# An antibody Fv against a DUF5615 domain-containing protein

A tryptophan near the end of a helix is the landmark of this site on a DUF5615 domain-containing protein from Actinomycetes. The binder is an antibody Fv. All structures and binding effects described here come from prediction, and none has been measured.

Target sequence: MKLLLDEMYPSTLSAALKAAGIDATAVGALGLTARSDAEVFATAVAGDHALLTENVADFTRLAAEWIANGNHHPGLLIALSSRFSRRPSGIKPLAAAVKAVVHQQLDDRVVYLRRAV

Starting Fv: VH: EVQLQESGPSLVKPSQTLSLTCSVTGDSVTSLSLSWIRKFPGNKLEYMGYINTIGIILYHPSLKSRISITRDTSKNQYYLQLNSVTTEDTATYYCASRGLNVWGAGTTVTVSS VL: DIVLTQSPATLSVTPGDSVSLSCRASQSISFYVHWYQQKSHESPRLLIKYLKHLASGIPSRFSGSGSGTDFTLSINSVETEDFGMYFCQQSRKFPSTFGGGTKLEIK

This is the structural model for those sequences.
Amino acid sequence: MKLLLDEMYPSTLSAALKAAGIDATAVGALGLTARSDAEVFATAVAGDHALLTENVADFTRLAAEWIANGNHHPGLLIALSSRFSRRPSGIKPLAAAVKAVVHQQLDDRVVYLRRAV
Amino acid sequence: EVQLQESGPSLVKPSQTLSLTCSVTGDSVTSLSLSWIRKFPGNKLEYMGYINTIGIILYHPSLKSRISITRDTSKNQYYLQLNSVTTEDTATYYCASRGLNVWGAGTTVTVSS
Amino acid sequence: DIVLTQSPATLSVTPGDSVSLSCRASQSISFYVHWYQQKSHESPRLLIKYLKHLASGIPSRFSGSGSGTDFTLSINSVETEDFGMYFCQQSRKFPSTFGGGTKLEIK
Repeated sequence: MKLLLDEMYPSTLSAALKAAGIDATAVGALGLTARSDAEVFATAVAGDHALLTENVADFTRLAAEWIANGNHHPGLLIALSSRFSRRPSGIKPLAAAVKAVVHQQLDDRVVYLRRAV
Repeated sequence: EVQLQESGPSLVKPSQTLSLTCSVTGDSVTSLSLSWIRKFPGNKLEYMGYINTIGIILYHPSLKSRISITRDTSKNQYYLQLNSVTTEDTATYYCASRGLNVWGAGTTVTVSS
Repeated sequence: DIVLTQSPATLSVTPGDSVSLSCRASQSISFYVHWYQQKSHESPRLLIKYLKHLASGIPSRFSGSGSGTDFTLSINSVETEDFGMYFCQQSRKFPSTFGGGTKLEIK
């Protein structure tokens, strides 16, 4: 699974995911800062990346429209800010939650990440 | 590496039902989306319809009354059914997946008496 | 349906030439444009998806550009394996539609 991290995520998350064997790239590393959500989503899709974000409303709407017009996406992973912090203490729990779904079929799906307990 | 192969009759009589199979190797139909595209004589391409990984199906409006796209997870196959064919349905039929990044070899179907 | 008009219908060039193939949409399709190559007796091959993104394994001499209704596939220094048909496709609004194609042939 290839994963694109939305712009709010720190480079330490990308590093933690790579250390866990997950091919993760940040939006900023692709030069996509200040691009629309639709352009970010299309770039993820074009690169065969699932997208990780905490922006539920915009990206779930985009994903639904994408499907309604016959387009495919490799997956949308939602990390609710009520469940996952972007502070350093939140990096390990978030990386573990991503690892827990890495073997699932994610194509055309929206997955709300859960904390591992 | 996903591979797709179309199969079915090469000749169908007008008013009959055209039935095609798309056989999939290298991945499961539950993990893929599939499109049916046809190429008419004269190089015109038409997007016929689509079934995605979660079972959402879209049909071209001009075909909606006579087209069916289904899948069988146990056989790892997709199916195209086109009812009441005419000579205007003569075309090469393709199945394609992964956002049209993977195509079958195509199968040519002639509709003739 | 959204109509895509490709021009020219045929383009005759010598290997080493750089070329541009046009696709014009009947209404705005934003960046939802894709490009395919099809050689005789072969299936279509995806070159570019979502305006400018090169498909896996496609040489960097291919590029896509444009906006709104006007789109271009560029081939920098045509090679002998590049001759064949080229199609644009829109996925902005279902049903998805294809252009009529441009034949790239050796002069």

Binder residues carry H: for the heavy chain or L: for the light chain, and target residues have no prefix. Numbering runs sequentially along each chain, without an antibody scheme.

In the starting model, L:Tyr32 and L:Tyr50 lie against Trp66. L:Phe31, L:Tyr50 and L:His53 cover a helical stretch from Ala38 to Ala46, while CDR-L3 hydrogen-bonds to Asn69 and Asn71. The heavy chain reaches Gly70 and the segment from Gln105 to Arg109.

## Trp66 and the residues that follow it

What does H:Leu58→Trp / L:Phe31→Gly / L:Tyr32→Ile / L:Arg92→Ser do to the starting design?

Predicted affinity falls sharply, and the mutant is dropped. In CDR-L1, glycine gives up the phenylalanine's packing against Ala38, Glu39 and Ala42, although isoleucine still meets Trp66. Nearby, L:Tyr50 loses Ala42 and its hydrogen bond to Asn71. H:Trp58 bonds to the Ala68 backbone and the L:Ser92 backbone bonds to Asn69, but these gains apparently cannot offset the loss of helix coverage.

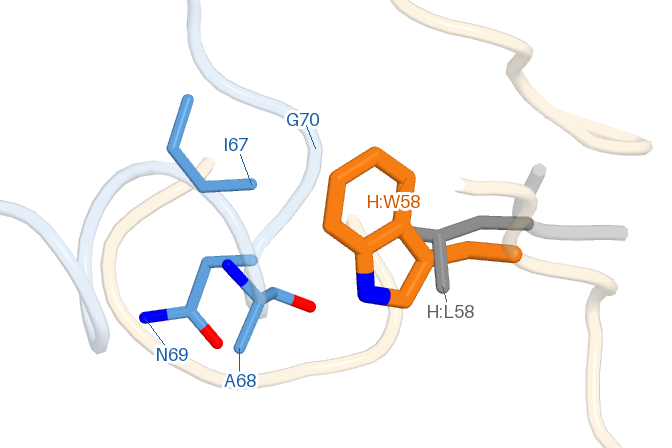
H:Leu58→Trp beside Ile67 to Gly70, with the old side chain gray, the new one orange and target residues blue. Each close-up shows one of several predicted models, with close polar atoms joined by dashes; the text goes by what most predictions agree on, which may be fewer bonds.

How does H:Ser33→Gly / L:Tyr50→Lys compare with the starting design?

It is computed to be strongly unfavorable and is not kept. H:Ser33 in CDR-H1 only grazes His72 and Asp108, whereas L:Tyr50 in CDR-L2 rests on Ala42, Val45 and Trp66 and bonds to Asn71. A flexible, charged lysine seems a poor substitute for a ring on that largely nonpolar patch. The mutant cannot be placed reliably on the target, so its own contacts are unknown.

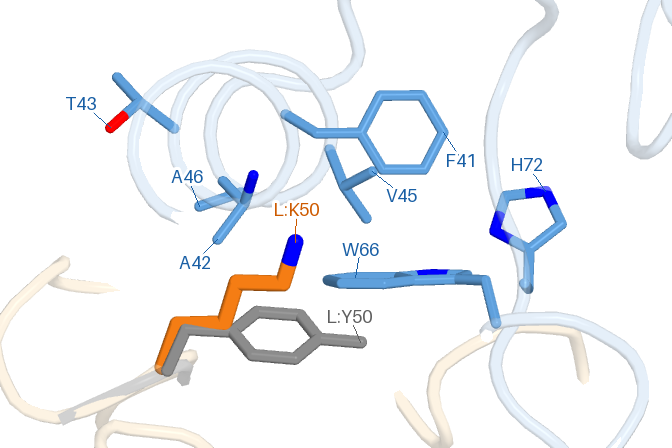
L:Tyr50→Lys, laid onto the earlier design's pose, near Ala42, Val45, Ala46 and Trp66.

What follows from H:Gly99→Ser / L:Arg92→Lys, in CDR-H3 and CDR-L3?

Predicted affinity rises, making this the best design so far. Serine brushes His72, where glycine has no lasting contact. Lysine retains the arginine's positive charge and its marginal contact with Asn69. Such small differences do not explain the gain, and neither change can take the credit alone.

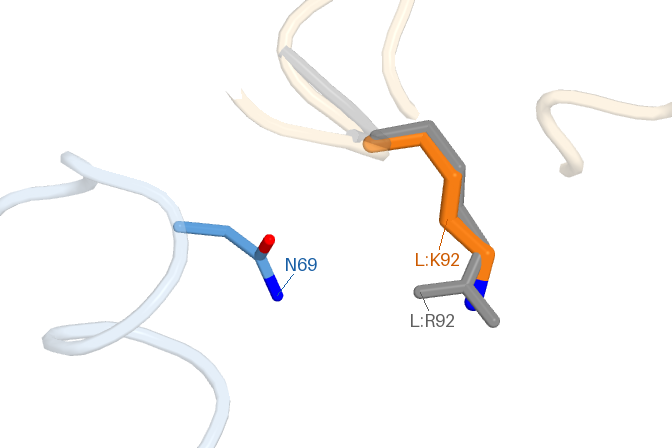
L:Arg92→Lys next to Asn69.

## The Asp107 loop and the Ala42 helix

How does CDR-H2 respond to H:Thr53→Ser / H:Leu58→Lys?

The pair is predicted to be harmful, so the best design so far stands. Serine preserves the threonine's hydrogen bonds to Asp108 and the Asp107 backbone, but it lacks the methyl group and no longer packs against Asp107. Lysine replaces a loosely touching leucine and bonds to the Ala68 backbone. H:Ser33 and H:Tyr50 also gain hydrogen bonds. The lost packing or the new charge may outweigh these additions.

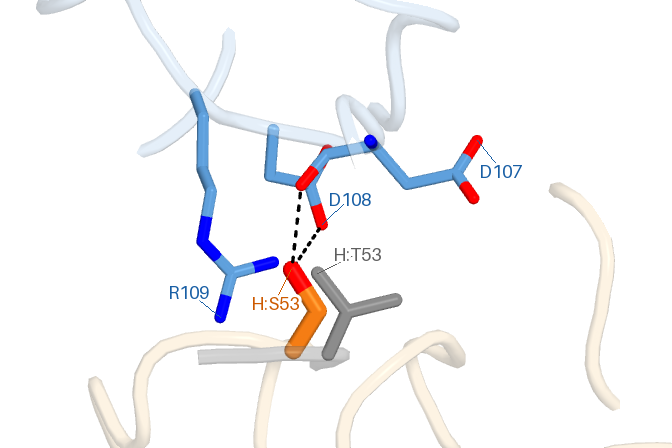
H:Thr53→Ser with Asp107, Asp108 and Arg109.

What is the effect of L:Phe31→Tyr / L:Lys93→Arg?

Predicted affinity falls steeply, and both changes are discarded. Tyrosine hydrogen-bonds to the Ala38 backbone and stays against Ala42, but loses the phenylalanine's packing with Ala38 and Glu39. In CDR-L3, arginine skims Asn69 just as lysine does. The added hydroxyl may keep the ring from settling along the helix, though the pair does not isolate that effect.

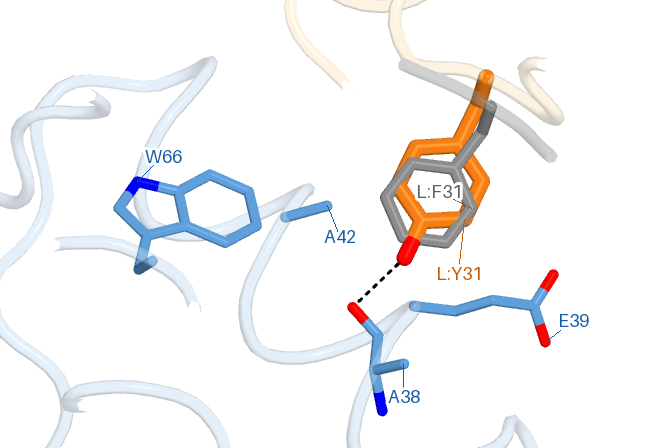
L:Phe31→Tyr with Ala38, Glu39, Ala42 and Trp66.

Where does H:Leu58→Phe / L:Phe31→Met leave the design?

This mutant is computed to be highly unfavorable and is set aside. Methionine is hydrophobic, but lacks the flat ring that covers Ala38, Glu39 and Ala42. Phenylalanine adds bulk where H:Leu58 lightly meets Ile67 through Gly70. Either could be responsible, since no dependable model of the complex emerges.

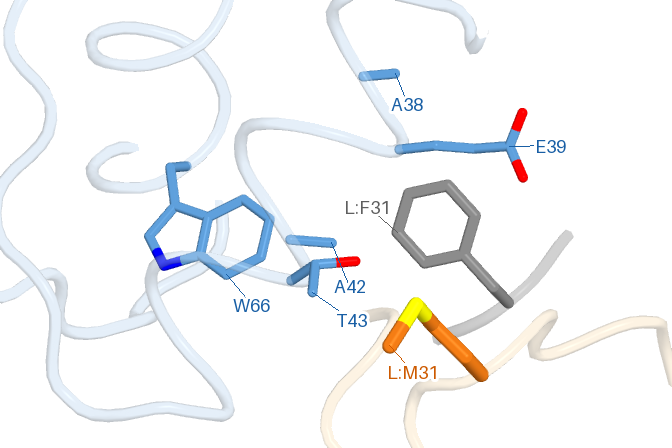
L:Phe31→Met near Ala38, Glu39, Ala42 and Thr43.

What happens with L:Tyr50→Lys / L:Phe94→Leu?

The combination is predicted to be very harmful and is not carried forward. In the best design so far, L:Tyr50 lies across Ala42, Val45, Ala46 and Trp66, and L:Phe94 packs against Asn69 while bonding to it through the backbone. The mutant's placement is uncertain. Both mutants carrying L:Lys50 share that result, which casts suspicion on the lysine without clearing the leucine.

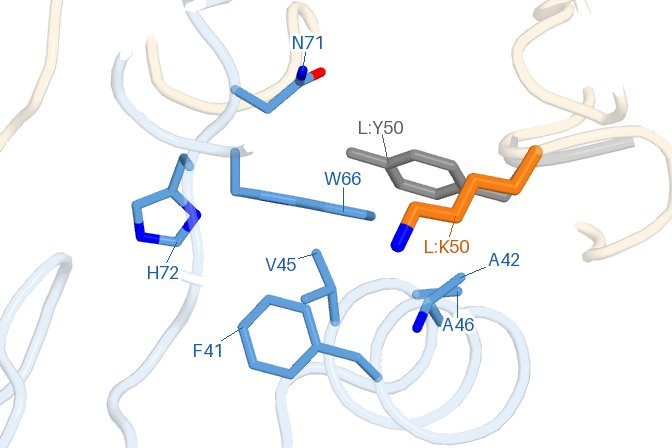
L:Tyr50→Lys, superimposed on the earlier design's pose, with Ala42, Val45, Ala46, Trp66 and Asn71.

## The Gly70 loop and its surroundings

How does the heavy chain take H:Tyr50→Phe / H:Ile54→Val / H:Leu58→Phe / H:Ser99→Asp?

Predicted affinity falls a long way, and the best design so far is unchanged. The changes remove a hydroxyl from the ring on Gly70, shorten the side chain on Arg109, enlarge the one near Ile67 and put a negative charge beside His72. With no trustworthy pose for the mutant, contacts cannot say which matters.

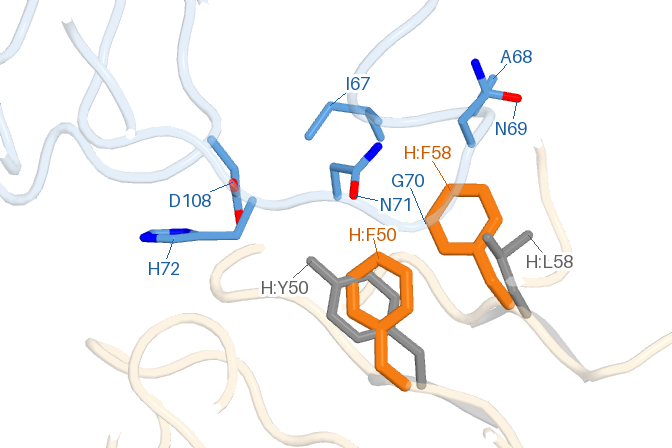
H:Tyr50→Phe / H:Leu58→Phe with Ile67 through His72 and Asp108.

What comes of H:Tyr50→Arg / H:Ile54→Tyr / L:Tyr50→Leu / L:His53→Asp?

The set is computed to be unfavorable and is left behind. The Fv adopts a different pose. H:Tyr54 packs against Gln105 and Asp107 and bonds to the backbones of Gln104 and Leu106, replacing the isoleucine's contact with Arg109. H:Arg50 gives up Gly70 and only grazes His72 and Asp107.

In CDR-L2, leucine retains just Ala42 from the tyrosine's patch, and aspartate trades the histidine's packing with Thr43 and Ala46 for a faint contact with Arg35. The new heavy-chain bonds seem not to repay what is lost along the helix.

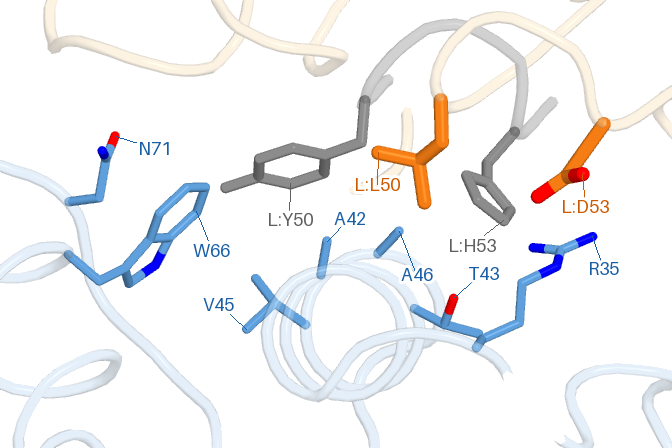
L:Tyr50→Leu / L:His53→Asp with Arg35, Ala42, Thr43, Ala46 and Trp66.

How does H:Ser99→Gly / L:Tyr32→Phe fare?

It is predicted to be harmless but no real advance, so the best design so far is retained. Phenylalanine sits against Trp66 as tyrosine does, suggesting that the ring matters more than the hydroxyl. Glycine loses the light touch on His72, and H:Tyr50 gains a bond to the Ile67 backbone. Small opposing effects could also be cancelling.

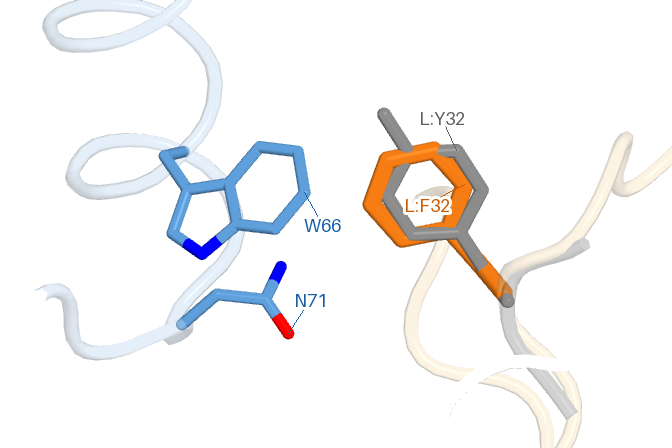
L:Tyr32→Phe beside Trp66 and Asn71.

What results from H:Ser33→Asn / H:Leu58→Pro / L:Tyr32→Asp / L:Ser91→Ala?

A large fall in predicted affinity rules this mutant out. Its bound position is unresolved, so only the old contacts offer clues. Aspartate puts a charge in place of the ring on Trp66, and alanine removes the hydroxyl that bonds to Asn71. Proline may distort CDR-H2, while asparagine adds bulk near His72.

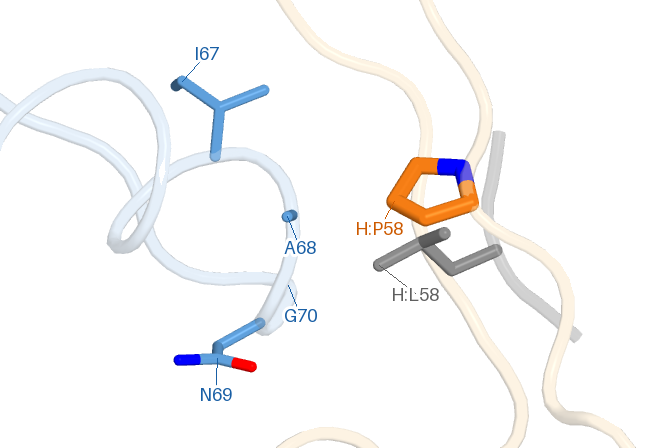
H:Leu58→Pro with Ile67, Ala68, Asn69 and Gly70.

## From Gln105 across to Asn69

What does the design make of H:Ser31→Ala / H:Tyr50→Ser / H:Ile56→Leu / H:Leu58→Tyr?

Together they are predicted to be helpful, and the mutant becomes the best design so far. Where leucine makes only glancing contact, H:Tyr58 bonds to the Ile67 backbone and lies against Gly70. H:Ser50 lets go of Gly70, so that contact passes from one tyrosine position to another. Glycine leaves its backbone exposed, which suits a flat ring.

H:Ala31 bonds to Gln105 through its backbone in place of the serine's side-chain bond, H:Leu56 still skims Ile67, and L:Ser91 loses its side-chain bond to Asn71. The new tyrosine, perhaps given room by H:Ser50, is a plausible but unproven source of the gain.

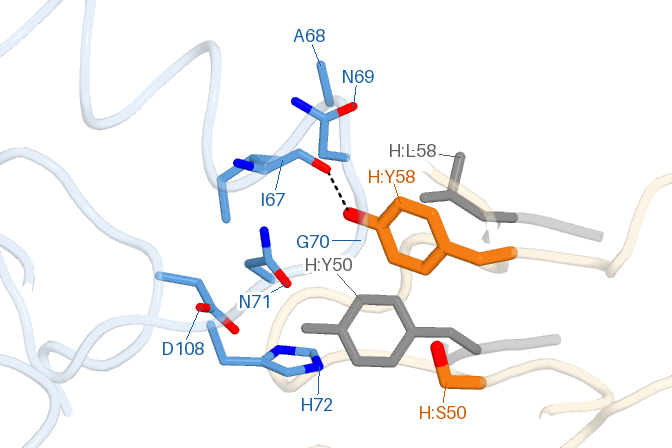
H:Leu58→Tyr / H:Tyr50→Ser with Ile67 through His72 and Asp108.

How does H:Thr30→Arg / L:Ser96→Ala affect the result?

The pair is computed to be favorable, and both changes join the best design so far. In CDR-H1, arginine touches Gln105 more lightly than threonine does. In CDR-L3, neither serine nor alanine makes a steady target contact. Elsewhere, H:Thr53 gains a hydrogen bond to Arg109. The changed residues' own contacts do not explain the improvement, which may be indirect.

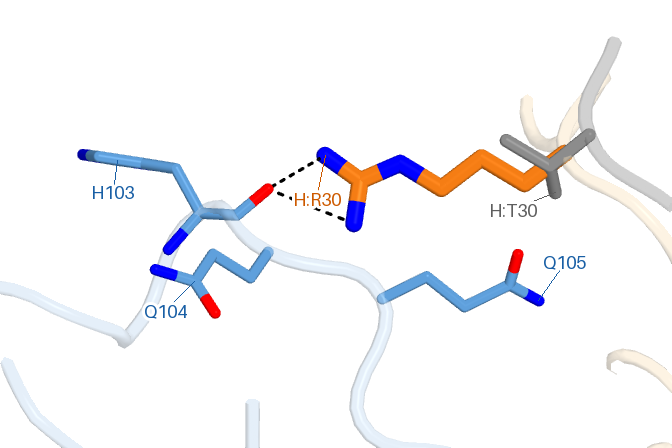
H:Thr30→Arg near His103, Gln104 and Gln105.

What is the outcome of H:Thr53→Ala / H:Tyr58→Lys / L:Tyr32→Phe / L:Phe94→Ser?

Predicted affinity falls markedly, and none of the changes is kept. Alanine still packs against the target loop and bonds to Asp108 through its backbone, but loses the hydroxyl's bonds to Asp107, Asp108 and Arg109. Lysine leaves Ile67 and Gly70 for Ala68. L:Ser94 stays against Asn69 without the backbone bond, and L:Phe32 keeps Trp66. Gains by H:Ile54 at Asp108 and L:Ser91 at Asn71 appear too small to cover these losses.

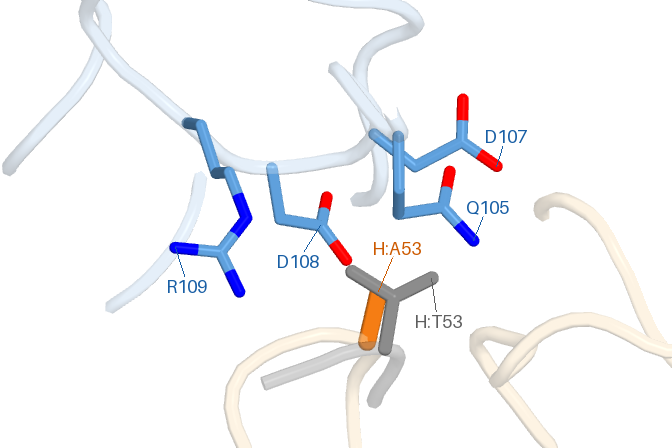
H:Thr53→Ala with Gln105, Asp107, Asp108 and Arg109.

How does H:Ser99→Asn / L:Phe31→Ile / L:Tyr32→Val / L:Phe94→Gln compare?

It is predicted to be severely harmful, so the best design so far stays. H:Asn99 gains packing and a hydrogen bond at His72, L:Gln94 adds Ala68 while holding Asn69, and L:Lys49 forms a salt bridge with Asp48. However, L:Ile31 keeps only Ala42, and L:Val32 loses Trp66. H:Thr53 also loses its Asp107 packing and Arg109 bond, and H:Tyr58 its Ile67 bond. Added polar contacts seem a poor exchange for the CDR-L1 rings and these CDR-H2 interactions.

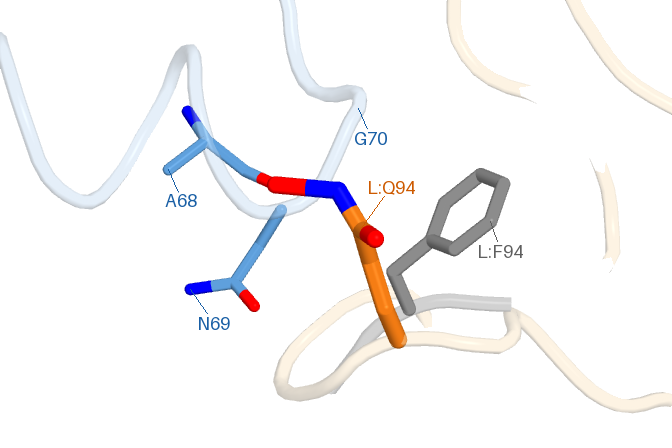
L:Phe94→Gln beside Ala68, Asn69 and Gly70.

## The interface as a whole

The best design overall is H:Thr30→Arg / H:Ser31→Ala / H:Tyr50→Ser / H:Ile56→Leu / H:Leu58→Tyr / H:Gly99→Ser / L:Arg92→Lys / L:Ser96→Ala. Its predicted affinity is far above that of the start, and its interface is modelled with confidence.

Final Fv: VH: EVQLQESGPSLVKPSQTLSLTCSVTGDSVRALSLSWIRKFPGNKLEYMGSINTIGLIYYHPSLKSRISITRDTSKNQYYLQLNSVTTEDTATYYCASRSLNVWGAGTTVTVSS VL: DIVLTQSPATLSVTPGDSVSLSCRASQSISFYVHWYQQKSHESPRLLIKYLKHLASGIPSRFSGSGSGTDFTLSINSVETEDFGMYFCQQSKKFPATFGGGTKLEIK

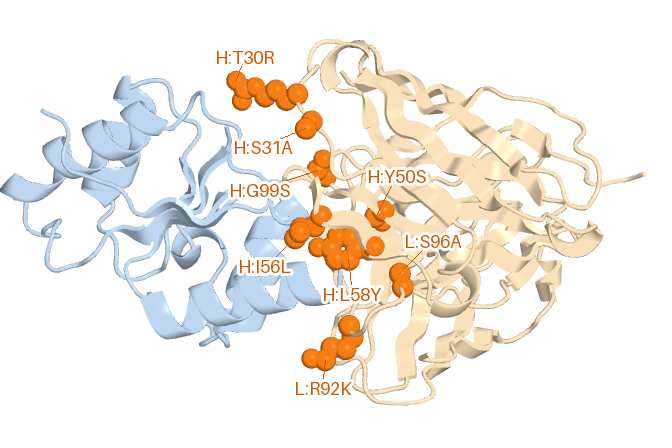
The whole final complex, with the target pale blue, the binder pale orange and side chains that differ from the start as orange spheres.

On the light chain, the predictions favor rings against the target's helices: L:Phe31 on Ala38, Glu39 and Ala42, L:Tyr50 on Ala42, Val45 and Trp66, and L:His53 on Thr43 and Ala46. L:Tyr32 covers Trp66, where phenylalanine also appears tolerated. L:Ser91 and L:Phe94 supply backbone hydrogen bonds to Asn71 and Asn69, respectively.

On the heavy chain, they favor side chains that both pack and hydrogen-bond. H:Thr53 does this at Asp107 to Arg109, H:Arg98 at Gly70 and His72, and H:Tyr58 at Ile67 and Gly70, accompanied by the small H:Ser50.

The predictions disfavor mutants that replace L:Phe31, even with tyrosine, that put nonaromatic residues in place of L:Tyr32, L:Tyr50 or L:Phe94, or that trim H:Thr53. Every mutant combines changes, so these preferences are inferences. Across them, extra hydrogen bonds tend not to raise predicted affinity when they come at the cost of existing packing.